A tryptophan on a helix of the FAD assembly factor SdhE, from a gammaproteobacterium, lies within reach of both chains of the antibody Fv examined here. Beside it runs a loop bearing two consecutive arginines. All structures and binding outcomes described below are computational predictions, not measurements.

Target sequence: MQTQTRDFSRLYWQCRRGMLELDLLLQGFMERRYHLLTRPQQRAFEQLLATSDQLLLEYLMGRTVPIDTEVANIVQQIRKAAEDQG

Starting design: VH: QVQLVQSGAEVKKPGASVKVSCKASGYTFPYAIFNWMRQAPGQGLEWMGWIMTRSGITTYADKFQGRVTFTLDTSISTAYMELSRLRSDDTAVYYCARYGPSEDTYEREVIWGQGTLVTVSS VL: DVVMTQSPLSLPVTLGQPASISCRSSQSLLQSGGKTLLHWYLQKPGQSPQLLIYEVSNRYSGVPDRFSGSGSGTDFTLKISRVEAEDVGVYYCMQESPDSSTFGQGTKLEIK

Here is the predicted structure of the unmutated complex.
Amino acid sequence: MQTQTRDFSRLYWQCRRGMLELDLLLQGFMERRYHLLTRPQQRAFEQLLATSDQLLLEYLMGRTVPIDTEVANIVQQIRKAAEDQG
Amino acid sequence: QVQLVQSGAEVKKPGASVKVSCKASGYTFPYAIFNWMRQAPGQGLEWMGWIMTRSGITTYADKFQGRVTFTLDTSISTAYMELSRLRSDDTAVYYCARYGPSEDTYEREVIWGQGTLVTVSS
Amino acid sequence: DVVMTQSPLSLPVTLGQPASISCRSSQSLLQSGGKTLLHWYLQKPGQSPQLLIYEVSNRYSGVPDRFSGSGSGTDFTLKISRVEAEDVGVYYCMQESPDSSTFGQGTKLEIK
């Protein structure tokens, strides 16, 4: 239980990029949807977080699609979660 | 244009507590993280922990776990650090620092407060 | 905790000459996903620290291009191509992590 709490906090930490658009999308996703992900999906999310801020923004704005299909799926889930929040 | 203004210097006896405030002038609170550091006289910087303004999630450095508490009052754009059971080796300048998007550019911004001297002497 | 060791601790430099500061960590700072959260700060006399370089090599806004950072793993370097009088102060490297952040001991840069 404490290990899962620390893992969540570590990932939440990585979601802060200092750019408003990224911080809004990524932190919102962590709050609403991350707990619903399977372990493979969580790993794809971690891989997405390793992406540079510029490319990450292109993905999340829908301007470019990641080549990795699991990462592309996570991008779509993030965008959908943002739409559901308004 | 954003500044972090910390509360004034304090003199405390061993065993007391101190609460340092860090007020953001202007707009600073969404999606920010506040770090707290200290610097003993003639020494380097030491990290104490952080608090995220959106979630309220905190992490305290192991050395301070159980003695330090970070809180926020968003209605006055102020972060607080309280350190209890003070010892003479807690004498230091205490700093807050904000990392988060700039209100103007939405890009990275890192701002430090001016520091607060806390002196603990018997 | 990750120990950050700076070298040298005192750095007298002739105005206009280059300067180089080394920072070594006790363990690799490469995080899963490839990021390295190694930062450089300058604390000028009587001032709070100010960020110079974030994530190894990115200059913070407003920092002159004579400052550059490099390195990977456990070894990192801050370089100043031509030291100016305003560069006097104590330089700190810092590793950032969610559980524990640590600073180097500081390198005091002085004009000789």
């Amino acid at each position: 239980m404490q290990t899962q709490t620390r893992d969540f906090s570590r990932l939440y930490w990585q979601c802060r990029r200092g750019m408003l658009e990224l911080d809004l999308l990524l932190q919102g996703f962590m709050e609403r949807r991350y707990h619903l992900l399977t372990r493979p999906q969580q790993r794809a999310f971690e891989q997405l977080l390793a992406t540079s801020d510029q490319l990450l923004l292109e993905y999340l704005m829908g301007r470019t699609v990641p080549i990795d299909t699991e990462v592309a799926n996570i991008v779509q889930q993030i965008r959908k979660a943002a739409e559901d929040q308004g | 244009q954003v500044q972090l203004v910390q509360s004034g210097a304090e003199v405390k006896k061993p065993g007391a507590s101190v609460k340092v405030s860090c007020k953001a002038s202007g707009y600073t609170f969404p999606y920010a993280i506040f770090n707290w550091m200290r610097q003993a006289p003639g020494q380097g910087l030491e990290w104490m922990g952080w608090i995220m303004t959106r979630s309220g999630i905190t992490t305290y450095a192991d050395k301070f776990q159980g003695r330090v508490t970070f809180t926020l009052d968003t209605s006055i754009s102020t972060a607080y650090m309280e350190l209890s059971r003070l010892r003479s080796d807690d004498t230091a300048v205490y700093y807050c620092a904000r990392y988060g998007p700039s209100e103007d550019t939405y890009e990275r911004e890192v701002i430090w407060g001016q520091g607060t001297l806390v002196t603990v002497s018997s | 905790d990750v120990v950050m060791t700076q070298s040298p601790l005192s750095l007298p430099v002739t105005l206009g000459q280059p300067a180089s500061i080394s920072c070594r960590s006790s363990q690799s700072l490469l995080q899963s996903g490839g990021k390295t959260l190694l930062h450089w700060y300058l604390q000028k006399p009587g001032q709070s620290p100010q960020l110079l370089i974030y994530e190894v090599s990115n200059r913070y806004s407003g920092v002159p291009d004579r400052f550059s950072g490099s390195g990977s793993g456990t070894d990192f370097t801050l370089k100043i191509s031509r030291v100016e009088a305003e560069d006097v102060g104590v330089y700190y490297c810092m590793q950032e992590s969610p559980d524990s952040s640590t600073f180097g001991q500081g390198t005091k840069l002085e004009i000789k």

Binder residues carry the prefix VH or VL, and unprefixed residues belong to the target. Numbering is sequential along each chain and follows no antibody scheme. Each mutant is compared with the reference, the best design up to that point.

## Mutant 1: VH 108 and VL 99

The substitutions are R to E at VH position 108 and D to T at VL position 99. VH R108 hydrogen-bonds to the backbone of R17 and G18 and forms a salt bridge with D53, while VL D99 pairs with R10. Predicted binding is far weaker than that of the reference. No reliable pose emerges, but both salt bridges are presumably lost, and the glutamate may repel D53.

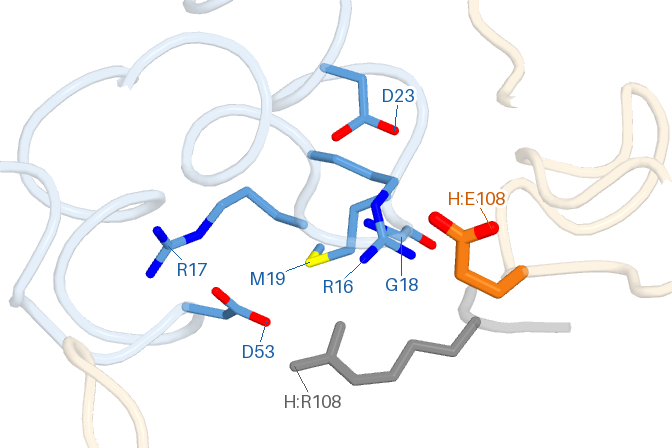
R to E at VH position 108 near R17, G18 and D53, with the old side chain gray, the new one orange and target residues blue. These views use one predicted model apiece and draw its polar contacts as dashes; the text goes by what most predictions agree on, which may be fewer bonds.

## Mutant 2: VH 54 and VL 34

R to N at VH position 54 removes the salt-bridge partner of E31, and G to W at VL position 34 replaces a residue without stable target contact. Together they leave the modelled hold about as it was. The asparagine only grazes Y12, Q27 and E31, while the tryptophan meets Q14 and A50. Gains and losses may cancel, and neither substitution is kept.

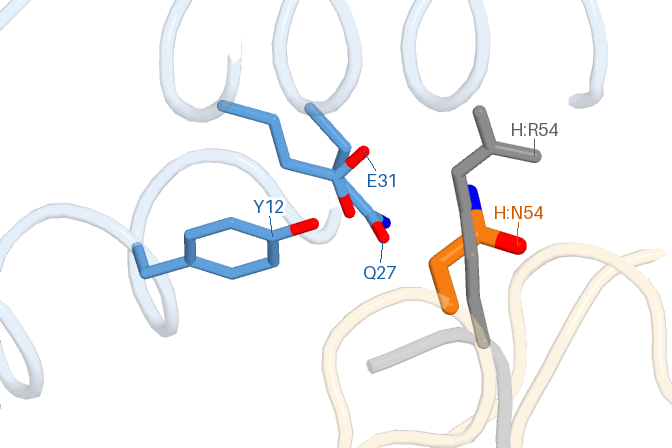
R to N at VH position 54, with Y12, Q27 and E31.

## Mutant 3: VH 55 and VL 98

S to Y at VH position 55 alters a contact with Y12, and P to D at VL position 98 alters contacts with R10 and W13. Were the binder to adopt both, a loss of binding would be expected. The pose is uncertain, though tyrosine may crowd Y12 and a carboxylate may be a poor substitute for proline against W13.

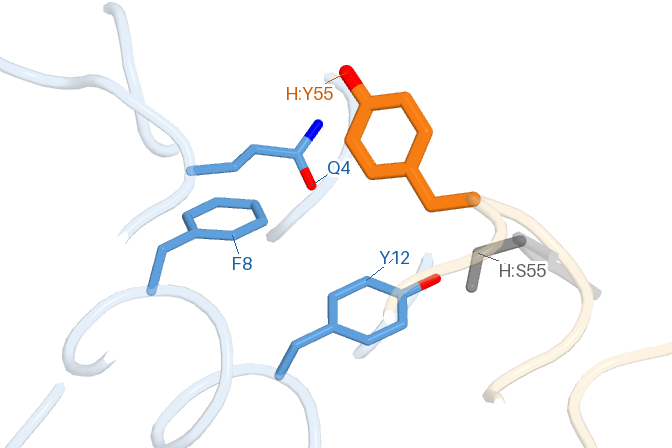
S to Y at VH position 55, with Q4, F8 and Y12.

## Mutant 4: VH 54 and VH 106

R to N at VH position 54, opposite E31, now accompanies Y to F at VH position 106, which rests on L20 and shares a backbone hydrogen bond with it. Computed binding is on par with the reference, which stays. Phenylalanine preserves both L20 interactions, suggesting that the hydroxyl is dispensable. The asparagine hydrogen-bonds to Y12 and E31, perhaps offsetting the lost salt bridge.

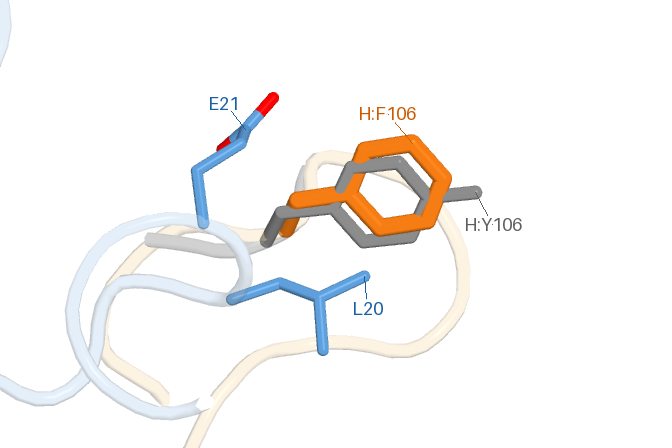
Y to F at VH position 106, with L20 and E21.

## Mutant 5: VH 101 and VL 33

P to H at VH position 101 changes a residue lying against G18, M19 and L20, and G to A at VL position 33 changes one that skims A50. The predicted hold is tighter, and both enter the reference. Histidine keeps the proline's contacts and adds a hydrogen bond to D23. Alanine settles against A50, their backbones hydrogen-bonded. Either new bond could account for the gain.

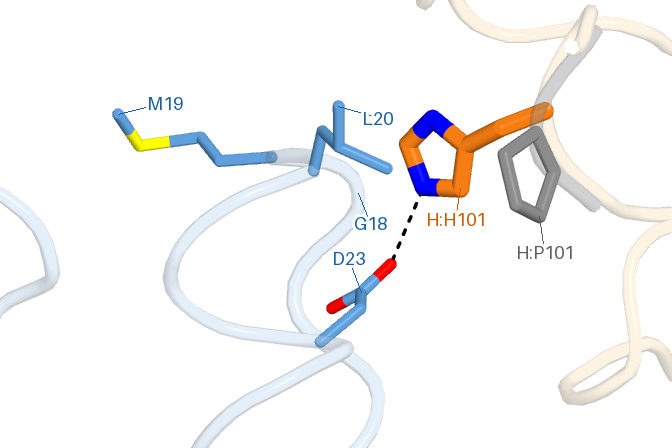
P to H at VH position 101, with G18, M19, L20 and D23, the old binder superposed on the new pose.

## Mutant 6: VH 33 and VH 55

The substitutions are I to F at VH position 33, which contacts R16, and S to P at VH position 55, which contacts Y12. Adopting them gives a predicted improvement, and both are carried forward. Phenylalanine reaches W13 as well as R16, plausibly because an aromatic ring suits both indole and guanidinium neighbours. Proline stays against Y12 and may stiffen CDR-H2. Their contributions cannot be separated.

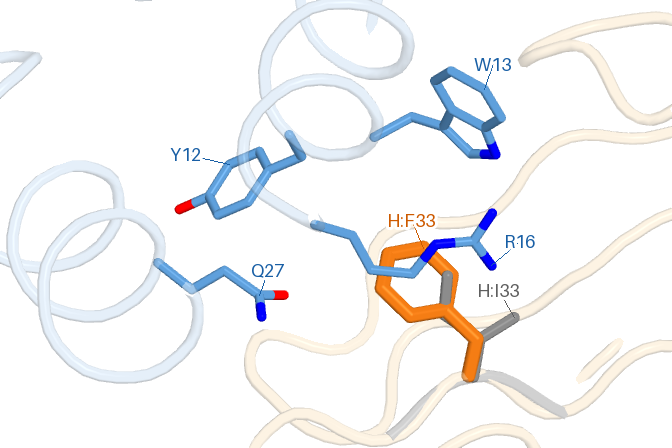
I to F at VH position 33, with Y12, W13 and R16.

## Mutant 7: VH 50 and VH 57

W to Y at VH position 50 shrinks a ring touching S9 and W13. I to P at VH position 57 replaces a side chain spanning Q4, F8, S9 and Y12. This mutant's modelled binding is weaker than the reference's. Tyrosine retains only W13, and proline scarcely reaches S9, so reduced coverage of this helix is the likely cause.

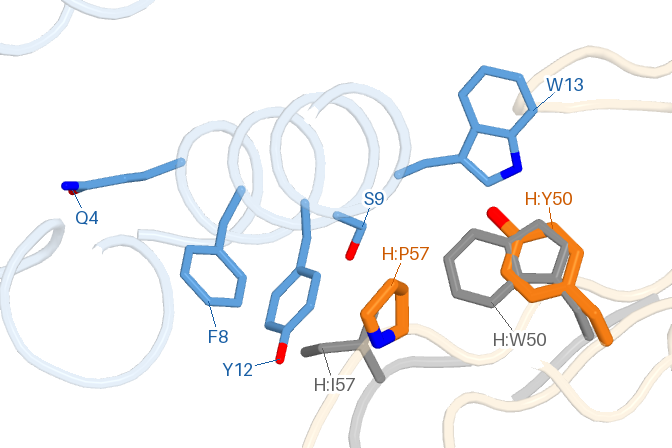
I to P at VH position 57 and W to Y at VH position 50, with F8, S9, Y12 and W13.

## Mutant 8: VH 52 and VH 57

M to L at VH position 52, which touches Y12 and Q27, joins I to D at VH position 57, which covers Q4, F8, S9 and Y12. The pair leaves the predicted hold far looser. Leucine keeps only Y12. Aspartate contacts T5 and hydrogen-bonds to S9 but abandons both aromatic rings, suggesting that a polar bond does not replace nonpolar packing here.

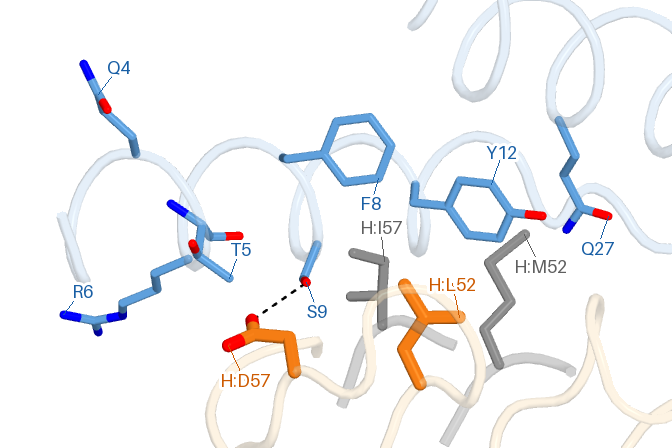
I to D at VH position 57 and M to L at VH position 52, with T5, F8, S9, Y12 and Q27.

## Mutant 9: VH 106 and VL 33

Y to G at VH position 106 removes a ring from L20, and A to N at VL position 33 changes the residue bonded to the backbone of A50. The expected result is improved binding, and this mutant becomes the reference. Glycine hardly meets L20, and asparagine stays against A50 without the backbone bond. VL K35 gains contact with D53, but the contacts do not clearly explain the improvement.

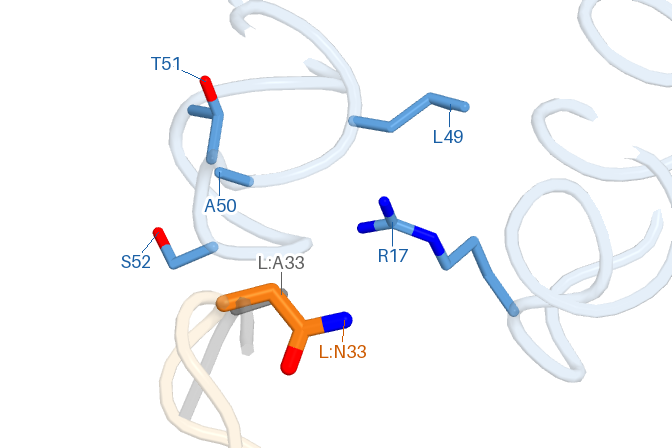
A to N at VL position 33, with L49, A50 and T51.

## Mutant 10: VH 106 and VL 35

G to V at VH position 106, at the edge of L20, accompanies K to Y at VL position 35, which forms a salt bridge with D53. Predicted binding roughly matches the reference, so neither is retained. Valine makes a backbone hydrogen bond with L20, while tyrosine contacts S52 and hydrogen-bonds to D53. These interactions may compensate for the lost charge pair.

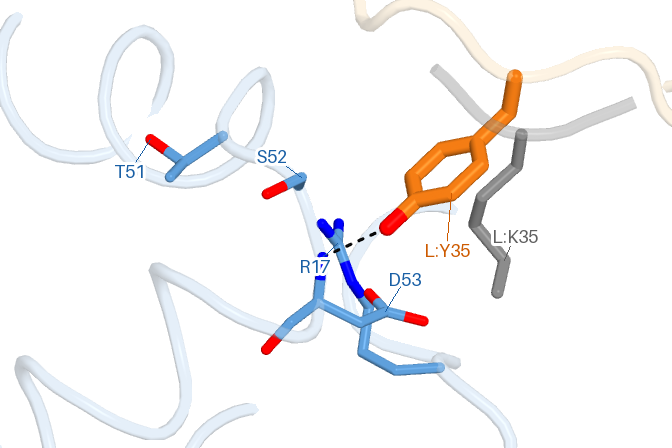
K to Y at VL position 35, with R17, S52 and D53.

## Mutant 11: VH 31 and VL 37

Y to I at VH position 31 replaces a residue that lies along L24, Q27 and G28 and hydrogen-bonds to E31. L to D at VL position 37 replaces a neighbour of W13. They leave the computed hold much looser. Isoleucine reaches neither G28 nor E31, and aspartate largely loses W13. Both the shorter reach and a charge beside the indole could be costly.

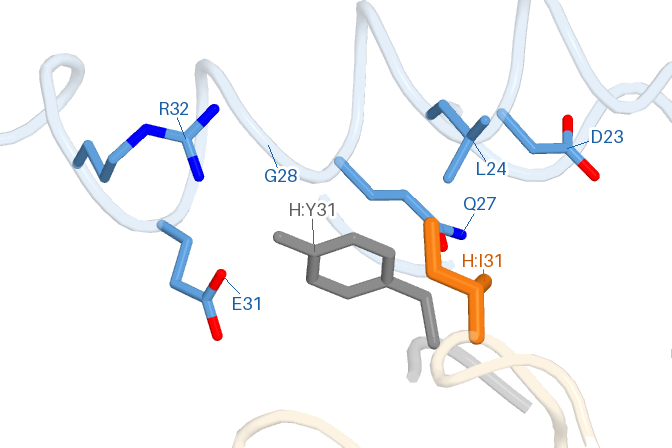
Y to I at VH position 31, with L24, Q27, G28 and E31.

## Mutant 12: VH 52 and VL 99

The substitutions are M to Q at VH position 52, against Y12 and Q27, and D to I at VL position 99, now paired with R6. Were the binder to take these on, binding would be predicted to fall. Glutamine merely brushes Y12, and isoleucine cannot form a salt bridge with R6. Lost packing, lost charge pairing or both may be responsible.

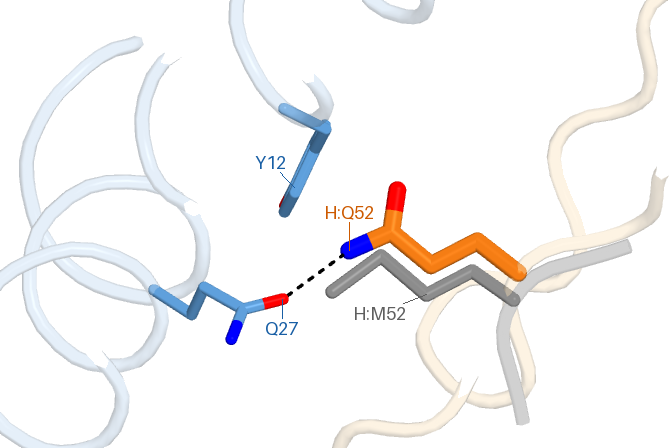
M to Q at VH position 52, with Y12 and Q27.

## Mutant 13: VH 99 and VL 96

Y to W at VH position 99 enlarges a residue in marginal contact with R16. E to V at VL position 96 replaces one that touches W13 and forms a salt bridge with R16. Modelled binding is far weaker than that of the reference. The backbone of VH W99 hydrogen-bonds to R16 and valine still meets W13, but neither appears to make up for the missing carboxylate.

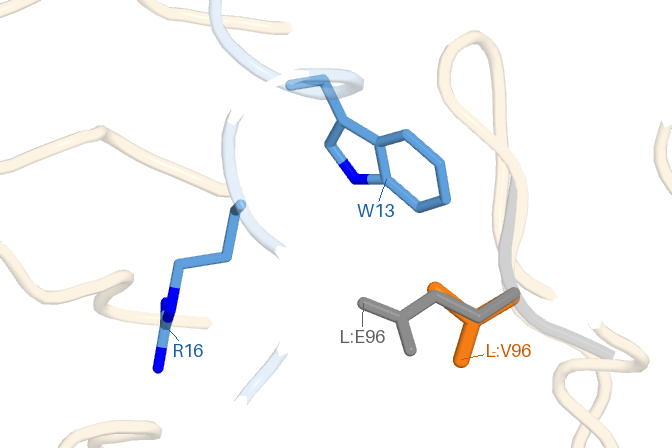
E to V at VL position 96, with W13 and R16.

## Mutant 14: VL 31 and VL 96

Q to Y at VL position 31, which grazes W13, is combined with E to V at VL position 96, the partner of W13 and R16. The predicted hold becomes looser. Tyrosine now lies against W13, while valine makes little contact with it. The missing R16 salt bridge, shared with the preceding mutant, is a plausible common cause.

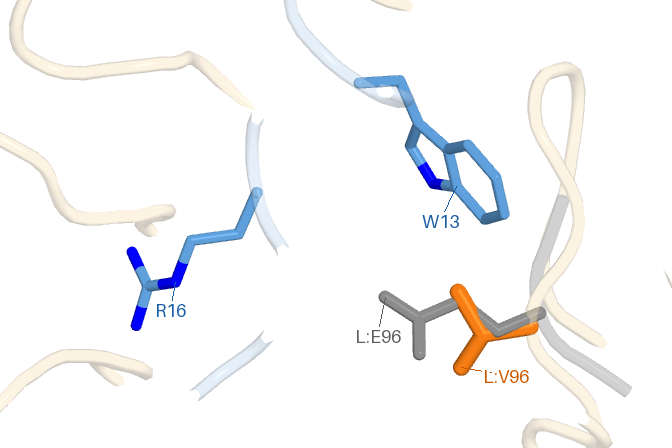
E to V at VL position 96 in this mutant, beside W13 and R16.

## Mutant 15: VH 31 and VH 106

Y to T at VH position 31 shortens the residue spanning L24, Q27, G28 and E31, and G to I at VH position 106 adds bulk near L20. Adopting both would bring a large predicted loss of binding. Threonine contacts D23, L24 and Q27 but loses the E31 bond, and isoleucine only skirts L20 and E21. Because VH position 106 accepts several other residues, removal of the tyrosine is the likelier cause.

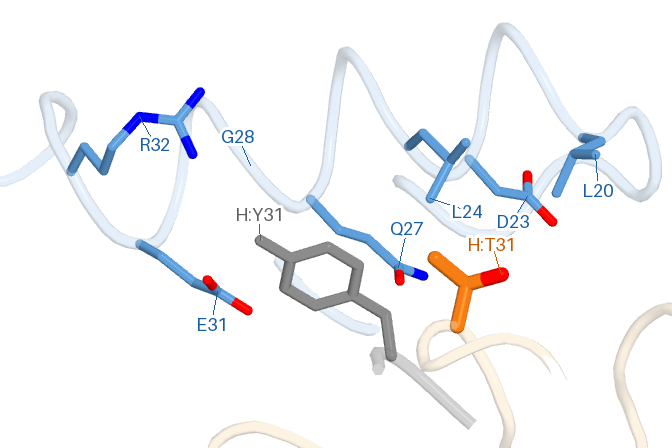
Y to T at VH position 31, with D23, L24, Q27 and E31.

## Mutant 16: VH 33 and VL 96

F to Q at VH position 33 and E to Q at VL position 96 both alter residues that engage W13 and R16. Computed binding is weaker than the reference's. VH Q33 keeps only R16, and VL Q96 only W13. Glutamine resembles glutamate in size, so charge probably matters at VL position 96, although the lost aromatic ring may also contribute.

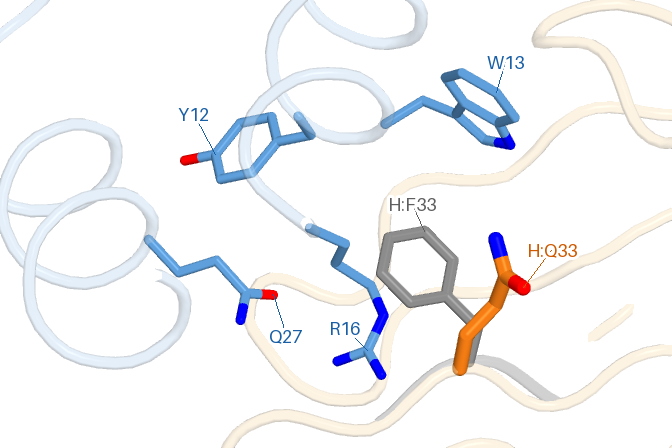
F to Q at VH position 33, with Y12, W13 and R16.

## Mutant 17: VH 50 and VH 55

W to Y at VH position 50, against S9 and W13, joins P to Y at VH position 55, against Y12. They leave the modelled hold looser. VH Y55 reaches F8, Y12 and E31, yet VH Y50 loses S9, and VH I57 loses S9 and Y12. The added bulk may displace a useful neighbour, though each tyrosine also occurs in an earlier unfavorable pair.

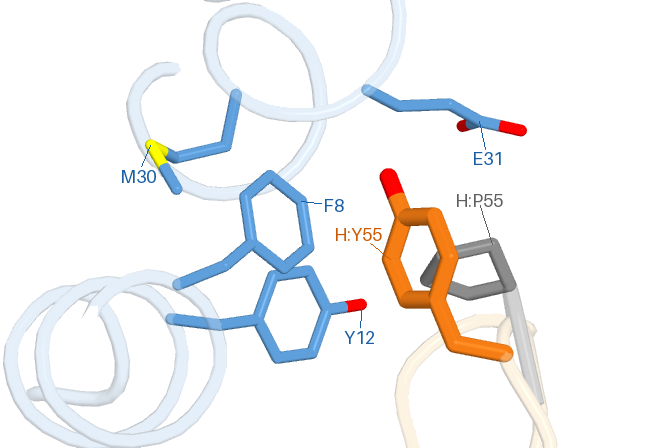
P to Y at VH position 55, with F8, Y12 and E31.

## The preferred interface

The best design is mutant 9, predicted to bind far better than the starting Fv. It carries F33, P55, H101 and G106 in VH, and N33 in VL.

Final design: VH: QVQLVQSGAEVKKPGASVKVSCKASGYTFPYAFFNWMRQAPGQGLEWMGWIMTRPGITTYADKFQGRVTFTLDTSISTAYMELSRLRSDDTAVYYCARYGHSEDTGEREVIWGQGTLVTVSS VL: DVVMTQSPLSLPVTLGQPASISCRSSQSLLQSNGKTLLHWYLQKPGQSPQLLIYEVSNRYSGVPDRFSGSGSGTDFTLKISRVEAEDVGVYYCMQESPDSSTFGQGTKLEIK

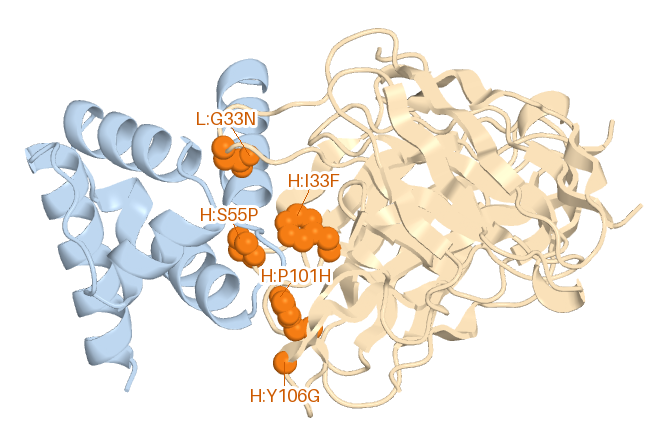
The final complex, with the target pale blue, the binder pale orange and side chains that differ from the start as orange spheres.

Because all substitutions come in pairs, the preferences of single positions remain inferences. The predictions favor aromatic and nonpolar side chains around W13, supplied by VH F33, VH W50, VL L37 and VL P98. Against Y12 they favor hydrophobic VH M52 and VH I57, with a compact residue at VH position 55. The helix running from L20 to E31 suits rings that can also hydrogen-bond, with VH Y31 reaching E31 and VH H101 reaching D23.

The predictions also favor complementary charges: VL E96 for R16, VL D99 for R6 or R10, and arginine at VH position 108, initially paired with D53. VH positions 54 and 106 and VL position 35 appear more permissive. The changes to avoid are reversing or removing the favored charges, shortening VH Y31 or VH W50, crowding VH position 55, and placing polar or acidic side chains where nonpolar ones cover F8, Y12 and W13.